Changing a nanobody against RsiV

The target is the anti-sigma-V factor RsiV from Bacillales.

Target sequence: MKVSFPLPVQTIRFQAEGVRVYAPAVSGLTDSNVQNKINQTIEMQTKTLMNEQGYPKQASNLEMTGSYEIKTNQRAVLSLCLRNYAYIQGHAHGLTIIRSLTANTATGRFYLLHELFKPGSEYVTKISELIRIQIKERELPLLEPFAGIWPDQEFYISDKALVIYFQAYEITPYYVGLPMFPIPVYTLHNLIEEKSPLGAMLAE

Starting nanobody, numbered sequentially rather than by an antibody scheme: DVQLVESGGGLVQPGGSLRLSCAASESLYIRYLMAWYRQGPGEQRELVAVIFSGDITDYADSVKGRFTISRDNAKNMVYLLMSNLRPEDTAVYYCNRLFRSPWGQGTQVTVSS

Co-folded model of the target and the binder:
Amino acid sequence: MKVSFPLPVQTIRFQAEGVRVYAPAVSGLTDSNVQNKINQTIEMQTKTLMNEQGYPKQASNLEMTGSYEIKTNQRAVLSLCLRNYAYIQGHAHGLTIIRSLTANTATGRFYLLHELFKPGSEYVTKISELIRIQIKERELPLLEPFAGIWPDQEFYISDKALVIYFQAYEITPYYVGLPMFPIPVYTLHNLIEEKSPLGAMLAE
Amino acid sequence: DVQLVESGGGLVQPGGSLRLSCAASESLYIRYLMAWYRQGPGEQRELVAVIFSGDITDYADSVKGRFTISRDNAKNMVYLLMSNLRPEDTAVYYCNRLFRSPWGQGTQVTVSS
Repeated sequence: MKVSFPLPVQTIRFQAEGVRVYAPAVSGLTDSNVQNKINQTIEMQTKTLMNEQGYPKQASNLEMTGSYEIKTNQRAVLSLCLRNYAYIQGHAHGLTIIRSLTANTATGRFYLLHELFKPGSEYVTKISELIRIQIKERELPLLEPFAGIWPDQEFYISDKALVIYFQAYEITPYYVGLPMFPIPVYTLHNLIEEKSPLGAMLAE
Repeated sequence: DVQLVESGGGLVQPGGSLRLSCAASESLYIRYLMAWYRQGPGEQRELVAVIFSGDITDYADSVKGRFTISRDNAKNMVYLLMSNLRPEDTAVYYCNRLFRSPWGQGTQVTVSS
């Protein structure tokens, strides 16, 4: 049986008083072990993110809203963002954290940024240079000079772009939100590991 | 993979102080956004302090006014200065970023008379 893309996505709800978190689950894969692995990983990461932002330990004073976005669901690549907002009563404001996940849906393997590139490639330097150019061109305010990315900087894949992003306050003031830097995959062509999810985006 | 090394824990009396240190195998891992977590006996790991770019900080209510997170970019180190320690601060302390990654072994802090 052939797998059809995009994969169907169902919304799973985690709720308690003051807490409403939505996460995705995929279906339509022929290998049930791979499908279960993907969905269990997404669930685990959702619960970890909730835990990091105070659930359940701070539950009596906590307001939490979680959502997700599917960024890629094609070519056996699933890339998604989990967005979790938490406010603890008495704080000046809440905090939103994004966690992204990127998987090969044929294998159920999840990828870190370095795994998208050939071993020994200079992808950190190249991506950091491209981000530096965008910071200048977009006139983004920085809290301190941009020193580059680390080898497994947070990312997602959106069609033909690798998107590097940062959390609130990570490099910019709070009012900027979470800055995102789309990088066309073709600018990285010679560095990309062909069998990675990013390599899948180079085709046609 | 990044390797995280926490140190500076120990046994201390209530009211005492300790300074925890955090190093990572990747220098820029620590640069912009780092946090300290703790895990008490039989408990889930909880966030206790976070430091952002420009040394903007935030703290769990249970540790506000007693703990100070700081960073030294030149040494690629993050610190947690803990003062006026209480028995409920007893935990294994970990540093990490706010994303999916491996954890270090942590450093044990024990506050008891």

Every structure described here, and every gain or loss in binding, is computed rather than measured.

The first step changes the binder's phenylalanine 52 to tyrosine in CDR2 and phenylalanine 99 to valine in CDR3. Here the pair raises predicted binding over the starting design. Position 52 rests against target Tyr169 with either ring. Val99 leaves target Glu154, where Phe99 lay, for target Leu49, Glu52 and Arg99, and binder Arg97 gains a salt bridge to Glu154. Removing the ring may free that acid, though neither change is tested alone. This design becomes the reference, the best so far, on which later changes are made.

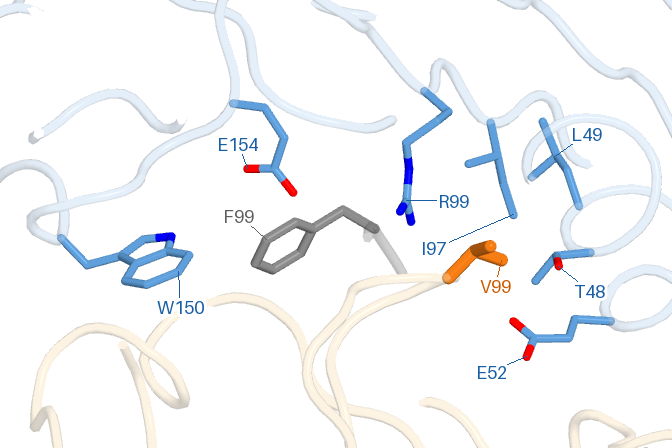
Phenylalanine 99 to valine, with the old side chain gray, the new one orange and target residues, including Leu49, Glu52, Arg99 and Glu154, blue. Dashes in these pictures mark polar contacts in a single prediction; the text counts only contacts that most of the models share.

Predicted binding after changing the binder's arginine 97 to glutamine, in CDR3, is much weaker. Arg97 forms salt bridges with target Glu154 and Glu170, whereas the neutral glutamine only grazes target Trp150. Binder Arg100 picks up Glu154, apparently without making up the loss.

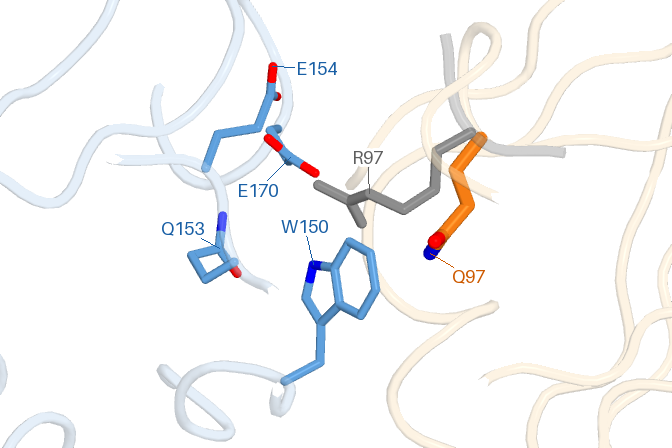
Arginine 97 to glutamine, beside target Trp150, Glu154 and Glu170.

With the binder's serine 53 changed to arginine in CDR2, the complex is predicted to be far looser than with the reference. Ser53 fits against target Leu143 and Glu144 and hydrogen bonds to the backbone of target Tyr169 and Glu170. The variant cannot be placed reliably, so crowding by the long side chain is only an inference.

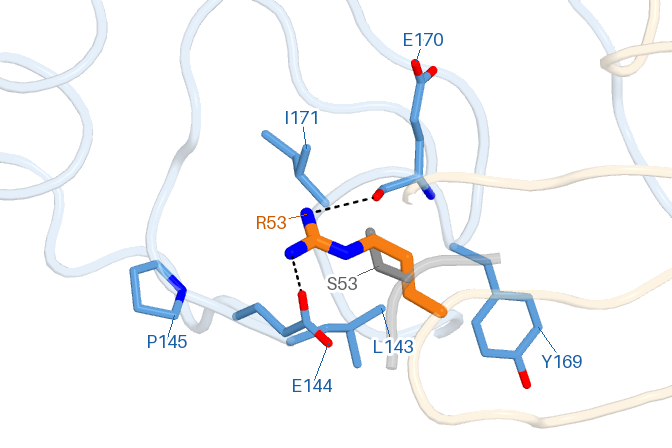
Serine 53 to arginine, beside target Leu143, Glu144, Tyr169 and Glu170.

Changing leucine 28 to methionine in CDR1, together with serine 53 to threonine, gives a far worse prediction than the reference. Met28 keeps target Ala147 and Gly148 but loses Trp150. Thr53 retains most of serine's contacts but lacks the main-chain hydrogen bond with target Tyr169, perhaps because its extra methyl shifts the loop. Either change could be responsible.

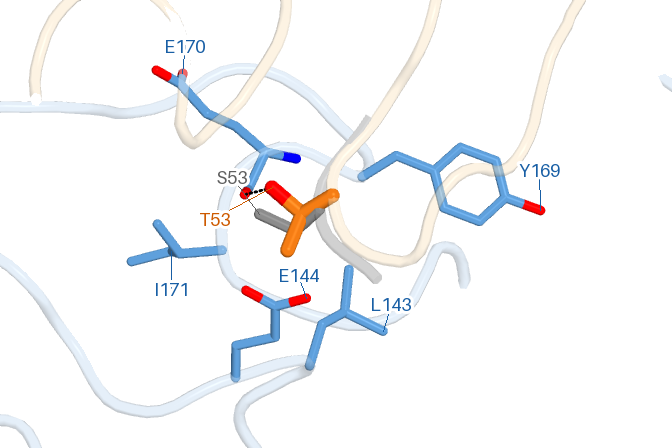
Serine 53 to threonine, beside target Leu143, Glu144, Tyr169 and Glu170.

Here changing the binder's valine 99 to asparagine greatly raises predicted binding. Valine lay against target Leu49, Glu52 and Arg99. Asparagine stays by Glu52 and hydrogen bonds to target Asn51 and the backbone of Thr48, suggesting that a small amide suits the polar groups of this helix. The backbones of binder Arg45 and Gly54 also gain hydrogen bonds, to target Asn51 and Glu144 respectively. The reference now carries Tyr52 and Asn99.

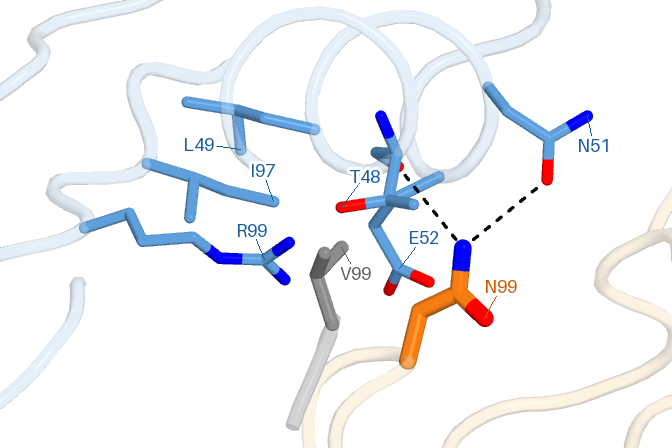
Valine 99 to asparagine, beside target Thr48, Asn51 and Glu52.

Binding after changing arginine 97 to tryptophan is expected to be much weaker. The reference arginine lies against target Trp150 while pairing with Glu154 and Glu170. No dependable structure emerges for the variant, but a bulky, neutral ring cannot supply that charge pairing.

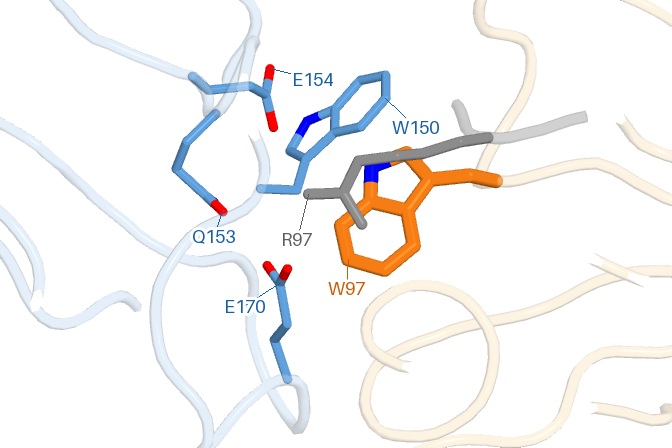
Arginine 97 to tryptophan, beside target Trp150, Glu154 and Glu170.

The modelled complex is far looser when the binder's arginine 100 is changed to glycine in CDR3. Arg100 leans on target Arg99 despite their like charges, and glycine hardly reaches it. Binder Tyr32 and Tyr37 also lose hydrogen bonds to target Gly148 and Glu52. Lost packing and a more flexible loop may outweigh any relief from repulsion.

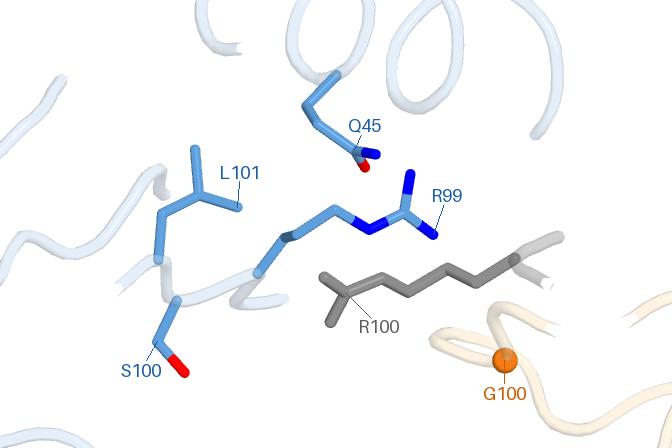
Arginine 100 to glycine, beside target Arg99, Ser100 and Leu101.

Against the reference, leucine 28 to tyrosine with arginine 100 to lysine is predicted to be far worse. Binder Leu28 had nestled along the target loop from Ala147 to Trp150, and Arg100 against target Arg99. Tyrosine may be too large for that loop, but the variant's placement is uncertain and the two effects cannot be separated.

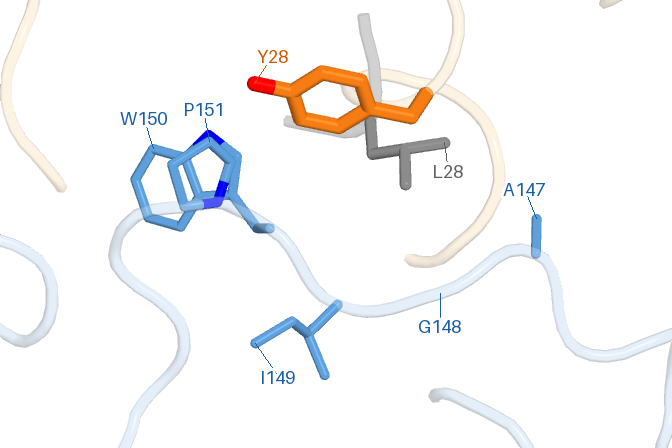
Leucine 28 to tyrosine, beside the target stretch from Ala147 to Pro151.

Here isoleucine 56 to histidine in CDR2, with arginine 97 to isoleucine, sharply lowers predicted binding. His56 keeps target Tyr169 but loses Leu143. Ile97 touches target Trp150 but forms no salt bridges, although binder Arg100 now pairs with target Glu170. The result fits a need for charge at 97, without isolating it.

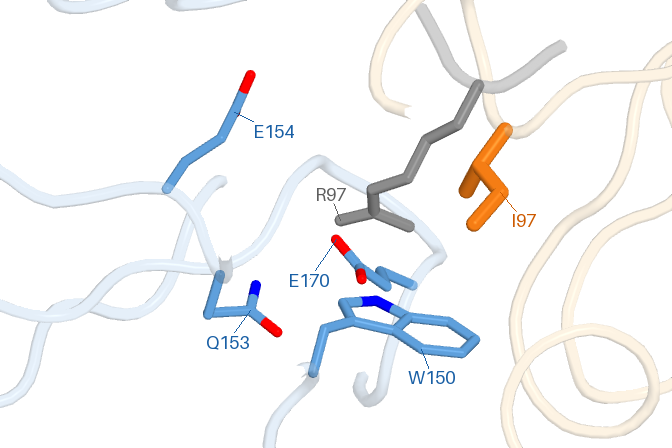
Arginine 97 to isoleucine, beside target Trp150, Glu154 and Glu170.

Computed binding after changing leucine 33 to asparagine in CDR1 is much weaker. Leucine sits against target Gln167 and Glu170, and polar residues like these still offer carbon surfaces for packing. Asparagine may cover them poorly, though the modelled arrangement is too uncertain to tell.

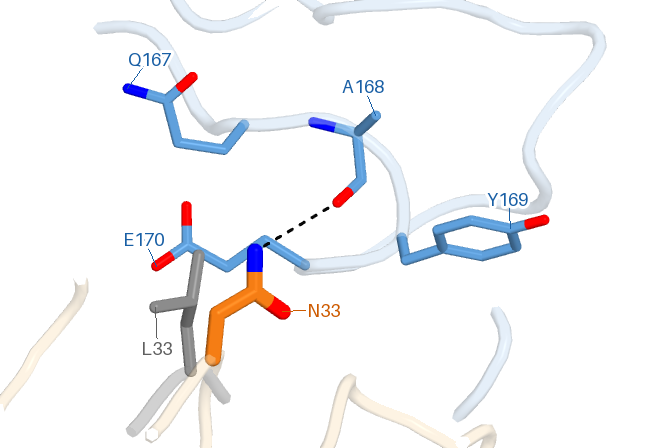
Leucine 33 to asparagine, beside target Gln167 and Glu170.

With tyrosine 29 changed to lysine in CDR1, the complex is expected to be far looser. The ring's contact with target Trp150 gives way to a faint brush with Ala147. Binder Glu26 loses target Pro151, and binder Leu28 loses Ala147 and Gly148, suggesting that tyrosine helps seat this part of CDR1.

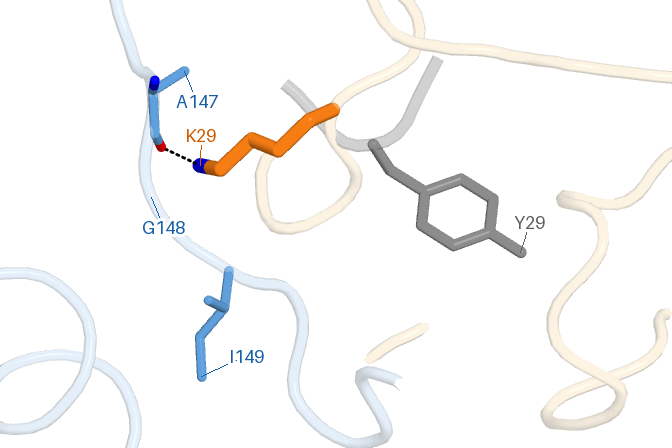
Tyrosine 29 to lysine, with the old binder laid onto the new pose, beside target Ala147, Gly148 and Ile149.

The step from leucine 33 to isoleucine gives a far worse prediction than the reference. Both isomers contact target Gln167 and Glu170, so their immediate partners do not explain it. Branching nearer the backbone may shift the binder, whose Arg97 loses its salt bridge to target Glu154 and whose Arg45 loses its hydrogen bond to target Asn51.

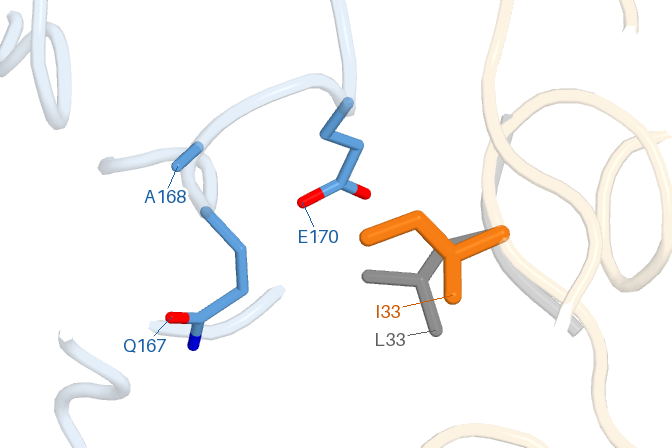
Leucine 33 to isoleucine, beside target Gln167, Ala168 and Glu170.

Here serine 53 to lysine greatly lowers predicted binding. Target Glu144 and Glu170 might seem to invite a positive charge, yet, as with arginine, the binder finds no convincing position. Serine's close approach to the target backbone probably leaves little room for a long side chain.

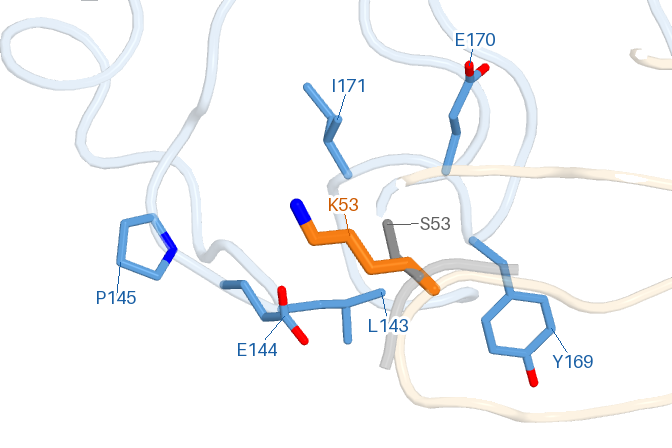
Serine 53 to lysine, beside target Leu143, Glu144, Tyr169 and Glu170.

Binding after changing isoleucine 56 to phenylalanine is predicted to be much weaker. Isoleucine spans target Leu143 and Tyr169, while the ring keeps only Leu143. Farther away, binder Leu28 loses target Ile149 and Trp150. Both side chains are hydrophobic, so shape seems to matter here.

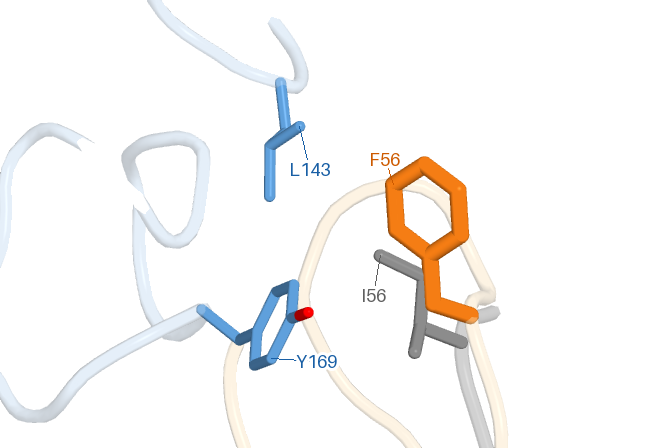
Isoleucine 56 to phenylalanine, beside target Leu143 and Tyr169.

A binder bearing serine 53 to lysine and asparagine 99 to tyrosine is predicted to form a far looser complex. Its contacts cannot be assigned with confidence. The changes remove the serine that bonds to target Glu170 and the amide that bonds to target Thr48 and Asn51. Lys53 was already damaging alone, so little can be concluded about Tyr99.

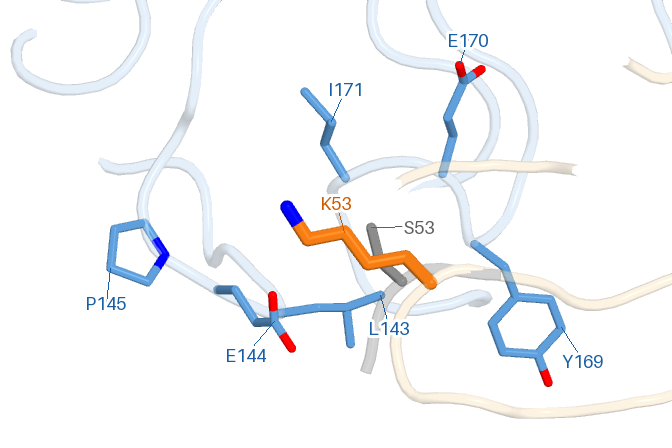
Serine 53 to lysine, among target Leu143, Glu144, Pro145 and Tyr169.

Compared with the reference, arginine 97 to serine with leucine 98 to methionine, both in CDR3, is computed to be far worse. Ser97 gives up the salt bridges and makes no lasting contact. Met98 keeps the backbone hydrogen bond to target Arg99 and trades target Gln167 for Ile97. Binder Arg100 reaches target Glu170 without rescuing the design. Earlier steps point to the loss of Arg97, though methionine may contribute.

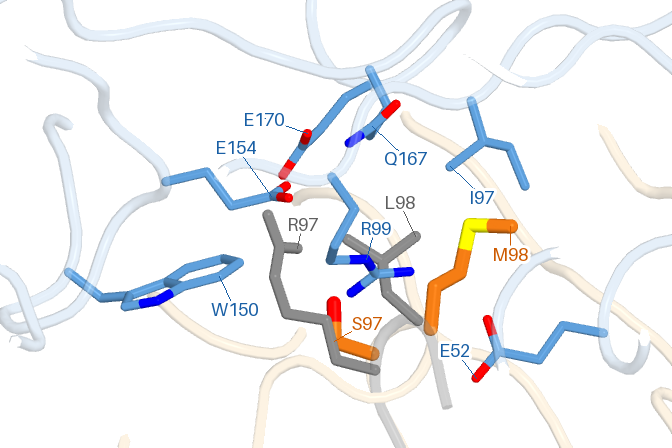
Arginine 97 to serine and leucine 98 to methionine, beside target Ile97, Arg99, Glu154, Gln167 and Glu170.

Here tyrosine 29 to glutamate strongly lowers predicted binding. Glutamate still touches target Trp150, but binder Glu26 and Tyr32 lose target Pro151 and Glu144, respectively. Since either charge fares badly at 29, the tryptophan probably favors a broad aromatic neighbor.

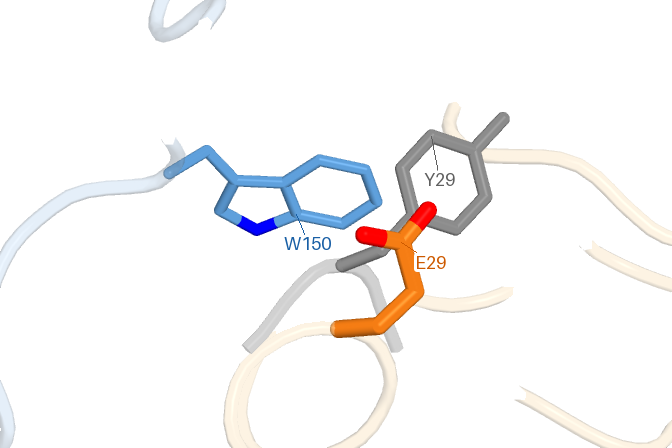
Tyrosine 29 to glutamate, beside target Trp150.

Modelled binding after leucine 28 to asparagine and asparagine 99 to phenylalanine is much weaker. Asn28 only skims target Ala147, where leucine followed the loop through Trp150. Phe99 exchanges the hydrogen bonds to the target helix for packing against target Ile97 and Gln167 and a backbone bond to Arg99. Both sites lose their former partners, so the cost cannot be assigned to one, and the reference stands.

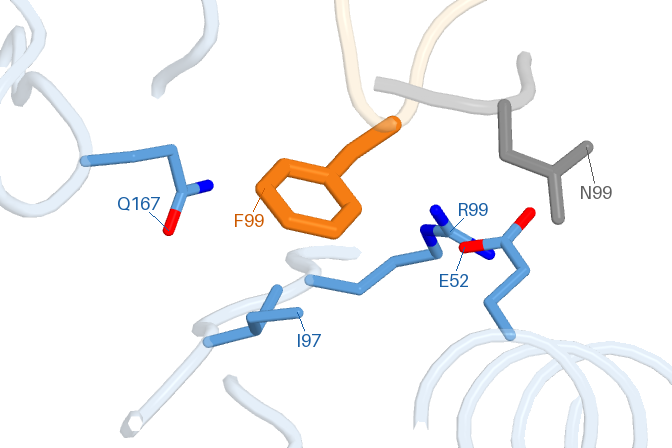
Asparagine 99 to phenylalanine, with the old binder laid onto the new pose, beside target Glu52, Ile97, Arg99 and Gln167.

The best design overall carries phenylalanine 52 to tyrosine and phenylalanine 99 to asparagine, the latter by way of valine. It is predicted to bind far better than the start, with a confidently modelled interface.

Final sequence: DVQLVESGGGLVQPGGSLRLSCAASESLYIRYLMAWYRQGPGEQRELVAVIYSGDITDYADSVKGRFTISRDNAKNMVYLLMSNLRPEDTAVYYCNRLNRSPWGQGTQVTVSS

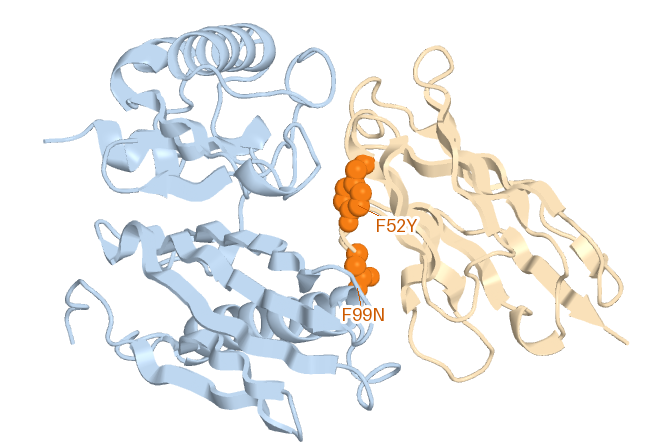
The whole final complex, with the target pale blue, the binder pale orange and its Tyr52 and Asn99 side chains as orange spheres.

Against RsiV, the predictions favor arginine at binder position 97, pairing with target Glu154 and Glu170, and a small amide at 99, hydrogen bonding to target Thr48 and Asn51. They favor a small serine at 53, close to the backbone of target Tyr169 and Glu170. Around target Trp150, they favor leucine at 28 and an aromatic tyrosine at 29. Shape appears to matter for binder Leu33, against target Gln167 and Glu170, and for binder Ile56, across target Leu143 and Tyr169. Binder Tyr52 also meets Tyr169, though its advantage over phenylalanine is unproven. Binder Tyr32 and the framework salt bridges from Glu43 and Glu46 to target Lys57 belong to the interface but are untested.

The predictions disfavor removing the charge at 97, long basic side chains at 53, charged residues at 29, phenylalanine at 56 and glycine at 100. Even a swap as modest as isoleucine for leucine at 33 carries a large predicted cost.